How do you grip a protein surface where greasy and charged side chains sit right next to each other? That is the problem posed by this single-stranded DNA-binding protein from a Bdellovibrionales bacterium (the sequence may be just one domain). Its strands mix aliphatic and aromatic groups with lysine, arginine and glutamate, and a nearby loop adds a proline and a threonine. A binder has to cover the hydrophobic parts while finding partners for the polar groups it buries.

The target: MQNAISLEADNQVRIQGKISRKIPLKYTPTGLPIAELVVAAPQTFLGRDSMGHFEVVLSGELAESVATFRIGNRVEIDGTLWTRSFKDRKGNKVQETKIIAKAIIGDKK

The starting design, a 63-residue minibinder: MSEDEEEELALAEAIMAYIYEGDIDAAYRLYEKLLRRYRENGRMSAEARKLFEQFEIYFFVNQ

Every structure and outcome here is computed rather than measured, with binding predicted from how a model scores the interface. Each trial mutates the template, meaning the best binder so far. Mutations are always in the binder, and target residues are labelled as such.

Trial 1 is E56R. E56, in the binder's third helix, rests against target T28 and T30 and hydrogen-bonds to both, as well as to the T30 backbone. Predicted binding is greatly reduced. The model cannot place the variant reliably, so there are no new contacts to read. A carboxylate accepts hydrogen bonds from hydroxyls and backbone amides, a job that arginine, a longer and positively charged donor, probably cannot take over.

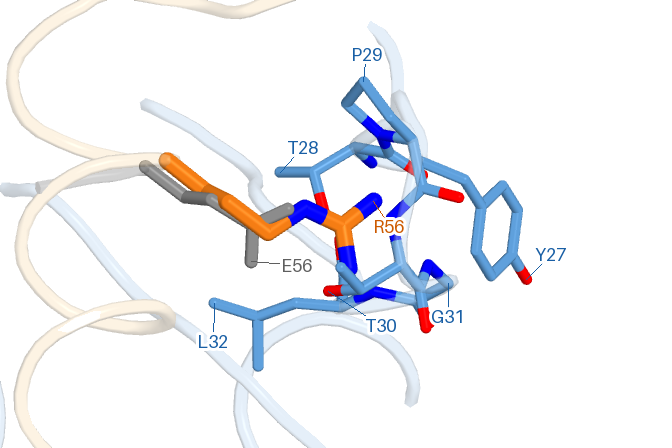
E56R overlaid on the earlier pose near target T28, P29 and T30, with the old side chain gray, the new one orange and target residues blue. These views use one predicted model apiece and draw its polar contacts as dashes; a bond that most other predictions lack is treated as absent in the text.

Trial 2 combines R39H, E53D and E56F. R39 grazes target P29, E53 lies against target L32, and E56 holds the two threonines. The variant ranks far worse and has no dependable binding geometry. Phenylalanine cannot replace the glutamate's hydrogen bonds, which may be explanation enough, though the other mutations could contribute.

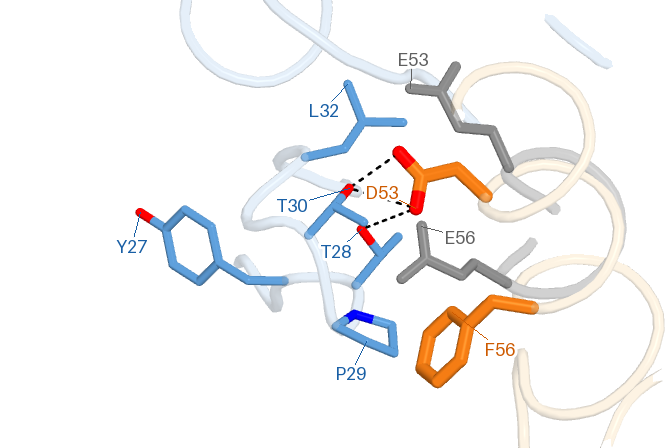
E56F and E53D beside target T28, T30 and L32.

Trial 3 makes R39F, E56T and I57F. Besides the light touch on target P29 and the threonine bonds, this involves I57, which contacts target L32, S59 and W82. By the score it is far inferior, and its placement is uncertain. Threonine is plausibly too short to reach E56's partners, but that cannot be separated from the effect of two new rings.

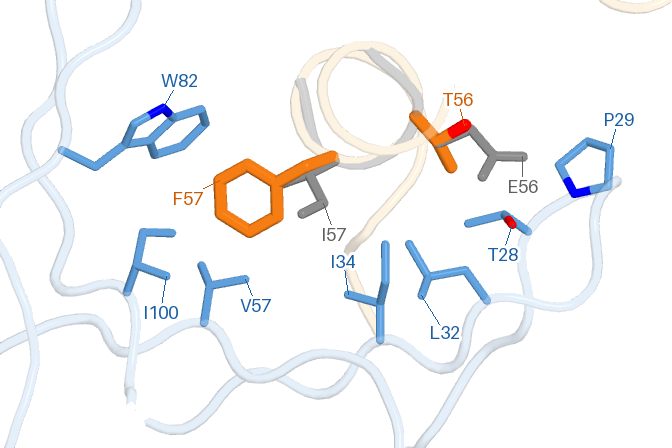
I57F and E56T superimposed on the earlier pose, near target T28, L32, I34 and W82.

Trial 4 brings L35I, R49N and Y58D. L35 sits on target P29 and R49 skims target T30, while Y58 lies against target W82 and R84 and hydrogen-bonds with R84 and the S85 backbone. Predicted binding is sharply reduced, with no trustworthy complex. Trading an aromatic ring for a small acid could strip away useful packing, although any of the three may be responsible.

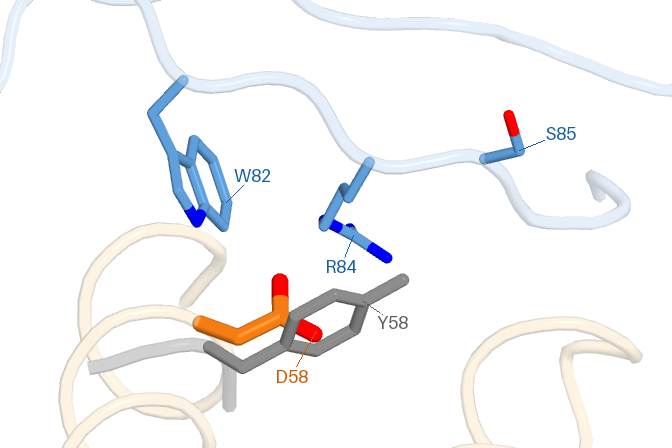
Y58D with target W82, R84 and S85.

Trial 5 is Y38F, removing the hydroxyl from a second-helix tyrosine that touches target T30. It ranks better and becomes the template. F38 has no consistent target contact in this model, but binder N62 gains a hydrogen bond to target K26 and backbone bonds to target R84 and K98. Binder I57 and F60 give up some packing. The benefit may therefore be indirect, with the binder settling so that its tail engages more fully.

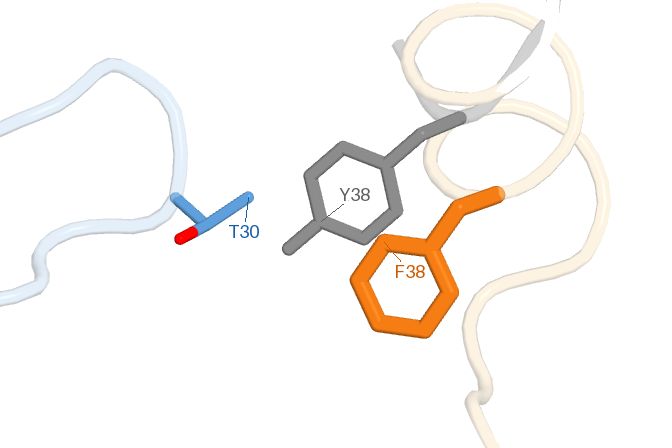
Y38F next to target T30.

Trial 6 tries V61W in that tail. V61 nestles among target I34, E36, V57, R84 and K98, and its backbone hydrogen-bonds to R84. Predicted binding is reduced. The tryptophan reaches target W82, T83 and I100 and bonds to target E96, but binder positions 61 and 62 both lose their backbone bonds to target R84. The ring seems to buy its extra contact by displacing the main chain.

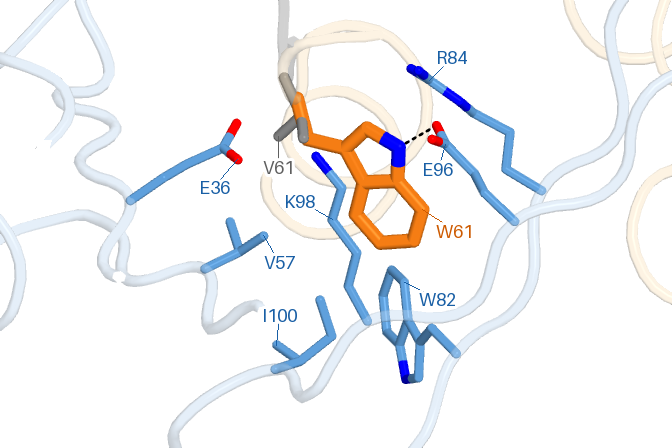
V61W among target V57, W82, R84, E96 and K98.

Trial 7 puts V61L into the same hollow around target V57. The result is far inferior by the score. Leucine touches target V57, W82 and I100 and keeps the backbone bond to R84, but binder F60 and N62 lose their bonds to target K26, and N62 also lets go of target K98. Even one extra carbon, with different branching, apparently shifts the tail.

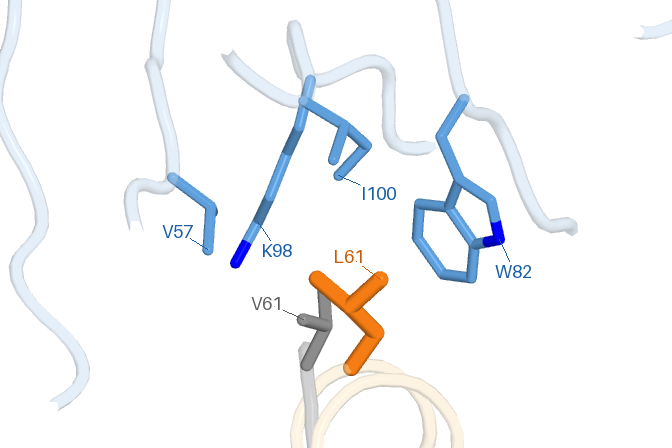
V61L near target V57, W82, K98 and I100, with the old binder overlaid on the new pose.

Trial 8 is F60Y. F60 covers target T28 and P29 and makes a backbone hydrogen bond to target K26. This variant ranks worse. Tyrosine keeps the bond but exchanges target P29 for I34. Elsewhere, new contacts include a salt bridge from binder D25 to target K87, while binder Q63 leaves target F86. A small change in seating may be the cost, but the contacts give no clear cause.

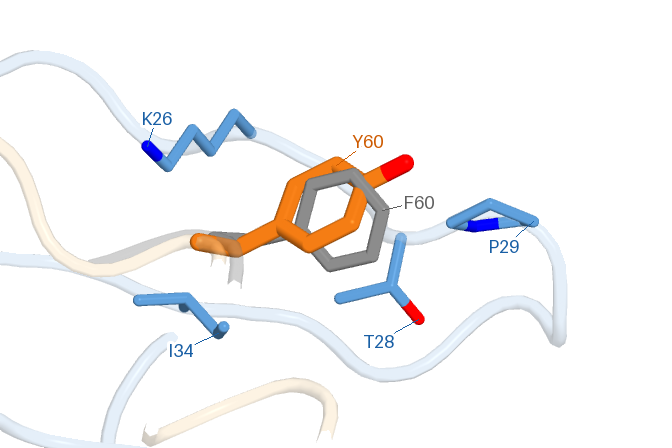
F60Y with target K26, T28, P29 and I34.

Trial 9 pairs E56H with V61Q, changing both the partner of target T28 and T30 and the valine beside target V57. Predicted binding is heavily reduced, and the model finds no convincing arrangement. Histidine is a poor mimic of a carboxylate, and glutamine is longer and more polar than valine, so either could be at fault.

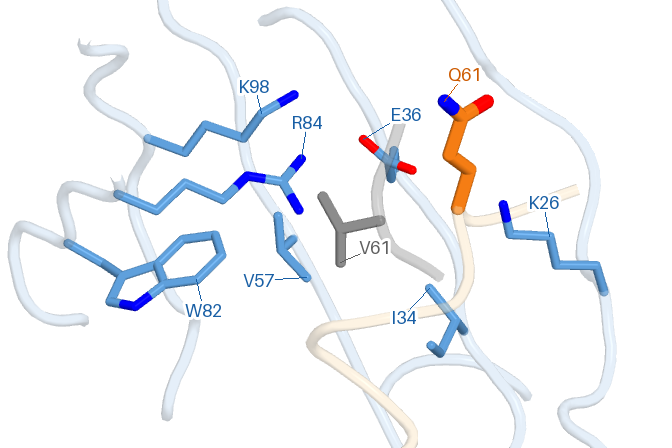
V61Q placed on the earlier pose among target I34, E36, V57, R84 and K98.

Trial 10 is E53Q, neutralizing a glutamate that leans on target L32. It is inferior to the template by the score. Glutamine keeps that contact, binder I57 moves from target S59 to L32, and binder N62 loses its backbone bonds to target R84 and K98. The loosened tail may account for the result, though why this mutation would loosen it is unclear.

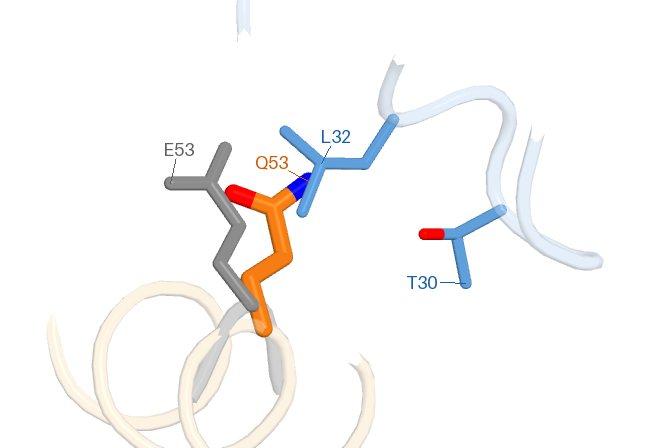
E53Q beside target T30 and L32.

Trial 11 combines E53M, E56Y and I57Y, at positions touching target L32, the threonine pair and target S59, respectively. It ranks far worse, and no reliable complex emerges. Losing the carboxylate at 56 is again a likely cause, and two tyrosines may also crowd this face of the helix.

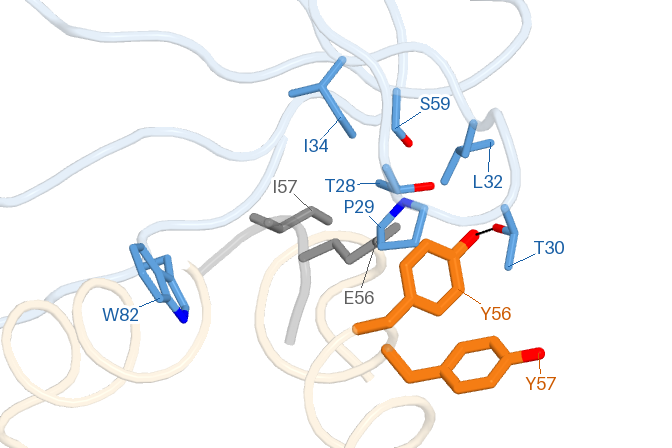
E56Y and I57Y near target T28, T30, L32, S59 and W82.

Trial 12 makes E56D, N62F and Q63R. E56 bonds to the threonines, and Q63 rests on target F86. N62 touches target I23, bonds to target K26, and uses its backbone to bond to target E36, R84 and K98. Predicted binding is much reduced, leaving the pose unresolved. Aspartate keeps the charge with less reach, which might matter, but the two tail mutations prevent a clean test of length.

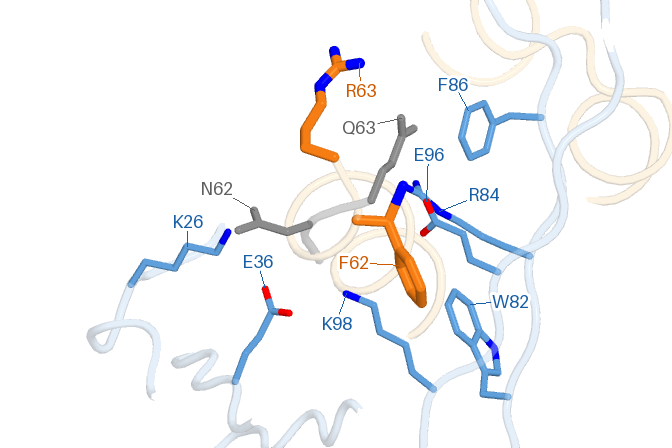
N62F and Q63R with target K26, E36, R84, F86 and K98.

Trial 13 introduces L35K and E53H, where the old side chains meet target P29 and L32. By the score this is far inferior, and the binder cannot be positioned with confidence. Proline offers a nonpolar surface that presumably suits leucine better than lysine, though the histidine may share the blame.

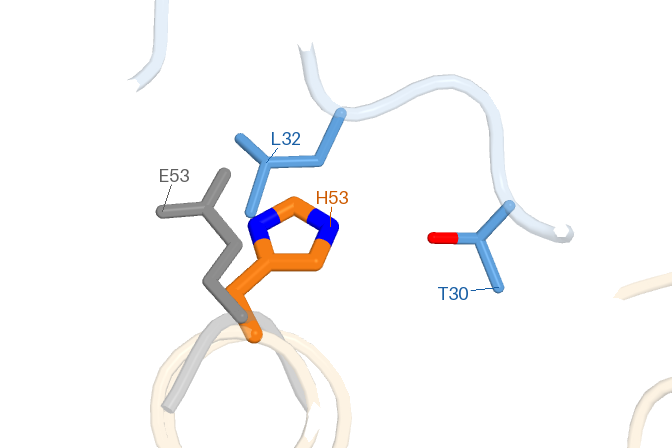
E53H near target T30 and L32.

Trial 14 combines E53Q, I57V and V61L, whose original residues contact target L32, target S59 and the hollow around target V57. The design ranks worse. Q53 now hydrogen-bonds to target T30, and the binder's new valine only brushes target L32 and I34. L61 lacks the backbone bond to target R84, and binder F60 and N62 lose their bonds to target K26. That resembles trial 7, making the leucine a reasonable suspect.

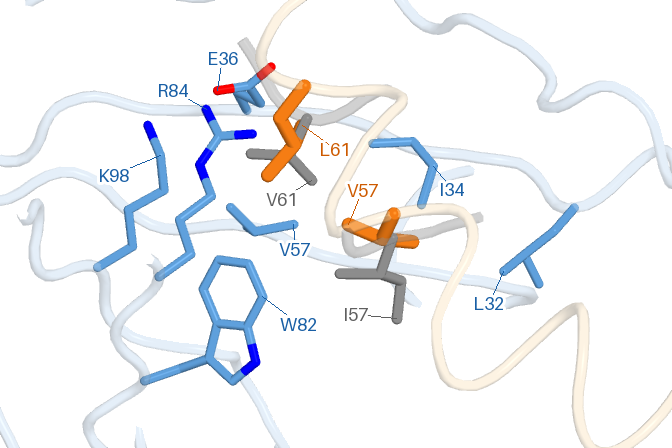
V61L and I57V among target L32, I34, V57, W82 and R84.

Trial 15 pairs I19V with E53Q. I19, in the first helix, has no lasting contact with the target, while E53 lies on target L32. Predicted binding is improved, and both mutations join Y38F in the template. V19 also stays off the target, Q53 keeps its contact, and binder I57 shifts from target S59 to L32. Since E53Q alone ranks worse, I19V makes the difference in this background, perhaps by adjusting how the helices pack. The interface contacts do not explain it.

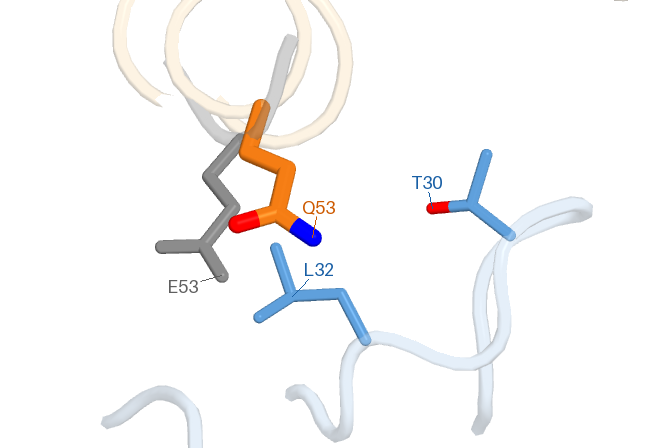
E53Q with target T30 and L32.

Trial 16 tests V61L on this template, where valine contacts target E36, V57, R84 and K98 and bonds to R84 through its backbone. Predicted binding is reduced. Leucine picks up target W82 but loses R84, and binder N62 gives up its contact with target I23 and its bonds to target K26 and E36. Once more, a larger residue at 61 appears to unseat its neighbor.

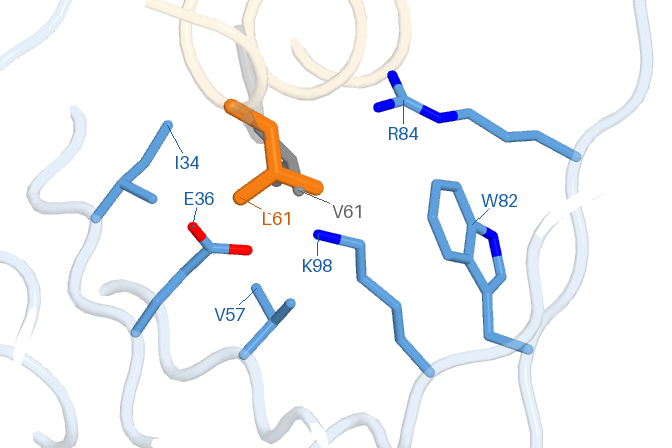
V61L surrounded by target E36, V57, W82, R84 and K98.

Trial 17 brings E13K, F52V and F60Y. E13 makes no regular target contact, F52 rests on target T30, and F60 covers target T28 and P29. The combination is superior by the score, so all three enter the template. K13 stays clear of the target, Y60 preserves the phenylalanine's contacts, and V52 only just reaches target T30. Binder F38 loses a contact it had regained with that threonine, while binder R49 gains a hydrogen bond to its backbone. The smaller residue at 52 may make room for this, but no single mutation can be credited, and F60Y alone ranks worse on an earlier template.

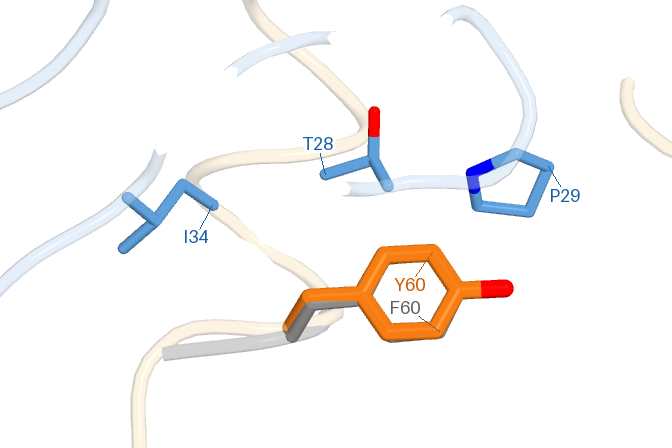
F60Y beside target T28, P29 and I34.

Trial 18 makes L35F, V61Y and N62K. L35 touches target P29, V61 fills its hollow, and N62 lies on target I23 with backbone bonds to target E36, R84 and K98. It ranks far worse. F35 spreads onto target T30 and Y61 bonds to target K98, but the backbone bonds from binder positions 60 to 62 disappear. K62 also puts a positive charge close to target K98. Repulsion and a displaced tail are both plausible causes.

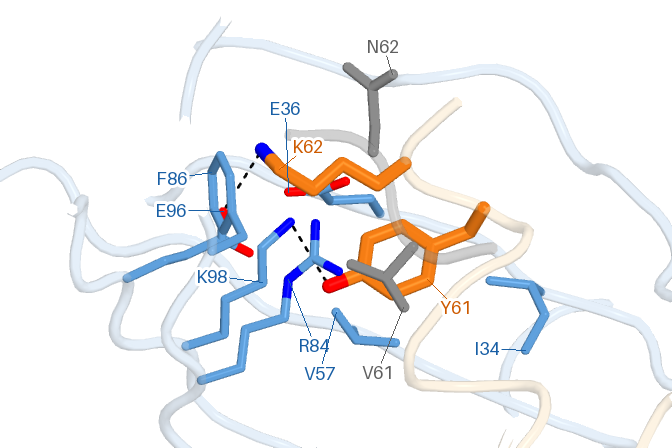
V61Y and N62K near target E36, R84, F86, E96 and K98.

Trial 19 is S45P, at a binder loop serine with no persistent target contact. Predicted binding is reduced. Proline does not engage the target either, and the only contact change is that binder F38 returns to target T30, which hardly explains the result. Proline's restricted backbone may alter the turn leading into the third helix.

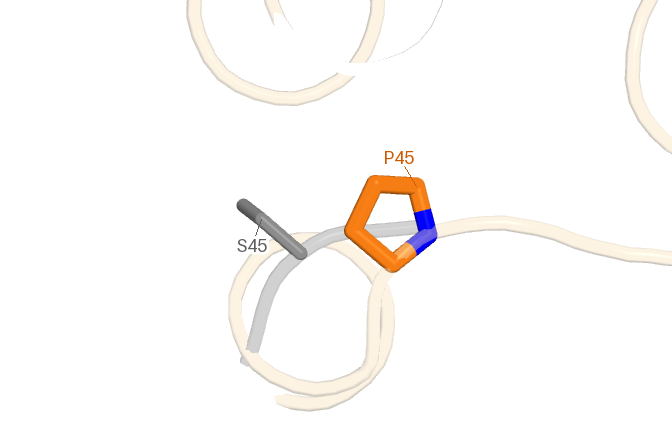
S45P, with no target residue near enough to be drawn.

The best design overall is the one from trial 17. It carries E13K, I19V, Y38F, F52V, E53Q and F60Y, ranks far better than the start, and has a confidently predicted interface.

Its sequence: MSEDEEEELALAKAIMAYVYEGDIDAAYRLYEKLLRRFRENGRMSAEARKLVQQFEIYFYVNQ

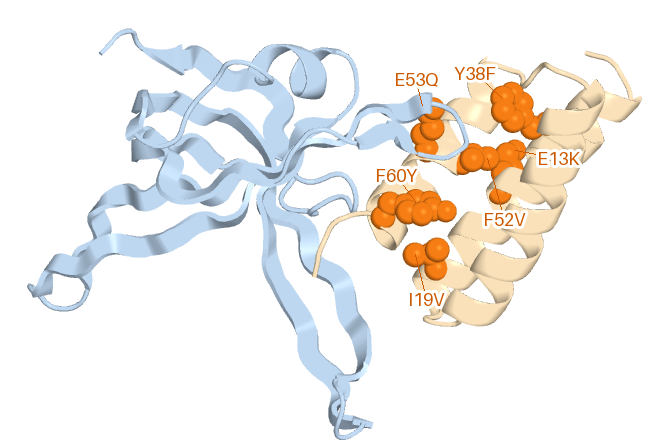
The whole final complex, with the target pale blue, the binder pale orange and side chains that differ from the start as orange spheres.

For this target, the predictions favor two anchors. One is a glutamate at binder position 56, hydrogen-bonding to target T28 and T30. Every variant lacking it ranks far worse, although only E56R tests it alone. The other is a compact valine at 61 followed by N62, an arrangement that lets the tail's backbone bond to target E36, R84 and K98.

Around these, the favored design keeps aliphatic L35 and I57 on target P29 and L32, an aromatic ring at 60 over target T28 and P29, and Y58 against target R84. Binder R49 and Q53 offer polar partners to target T30. Support for these choices comes mostly from combined mutations, and Q53 and Y60 are favored only alongside other changes. The predictions argue against enlarging position 61 and, less directly, against a charge at 35 or 58 or a lysine beside target K98. Above all, they favor keeping the tail's hydrogen bonds over adding side-chain bulk.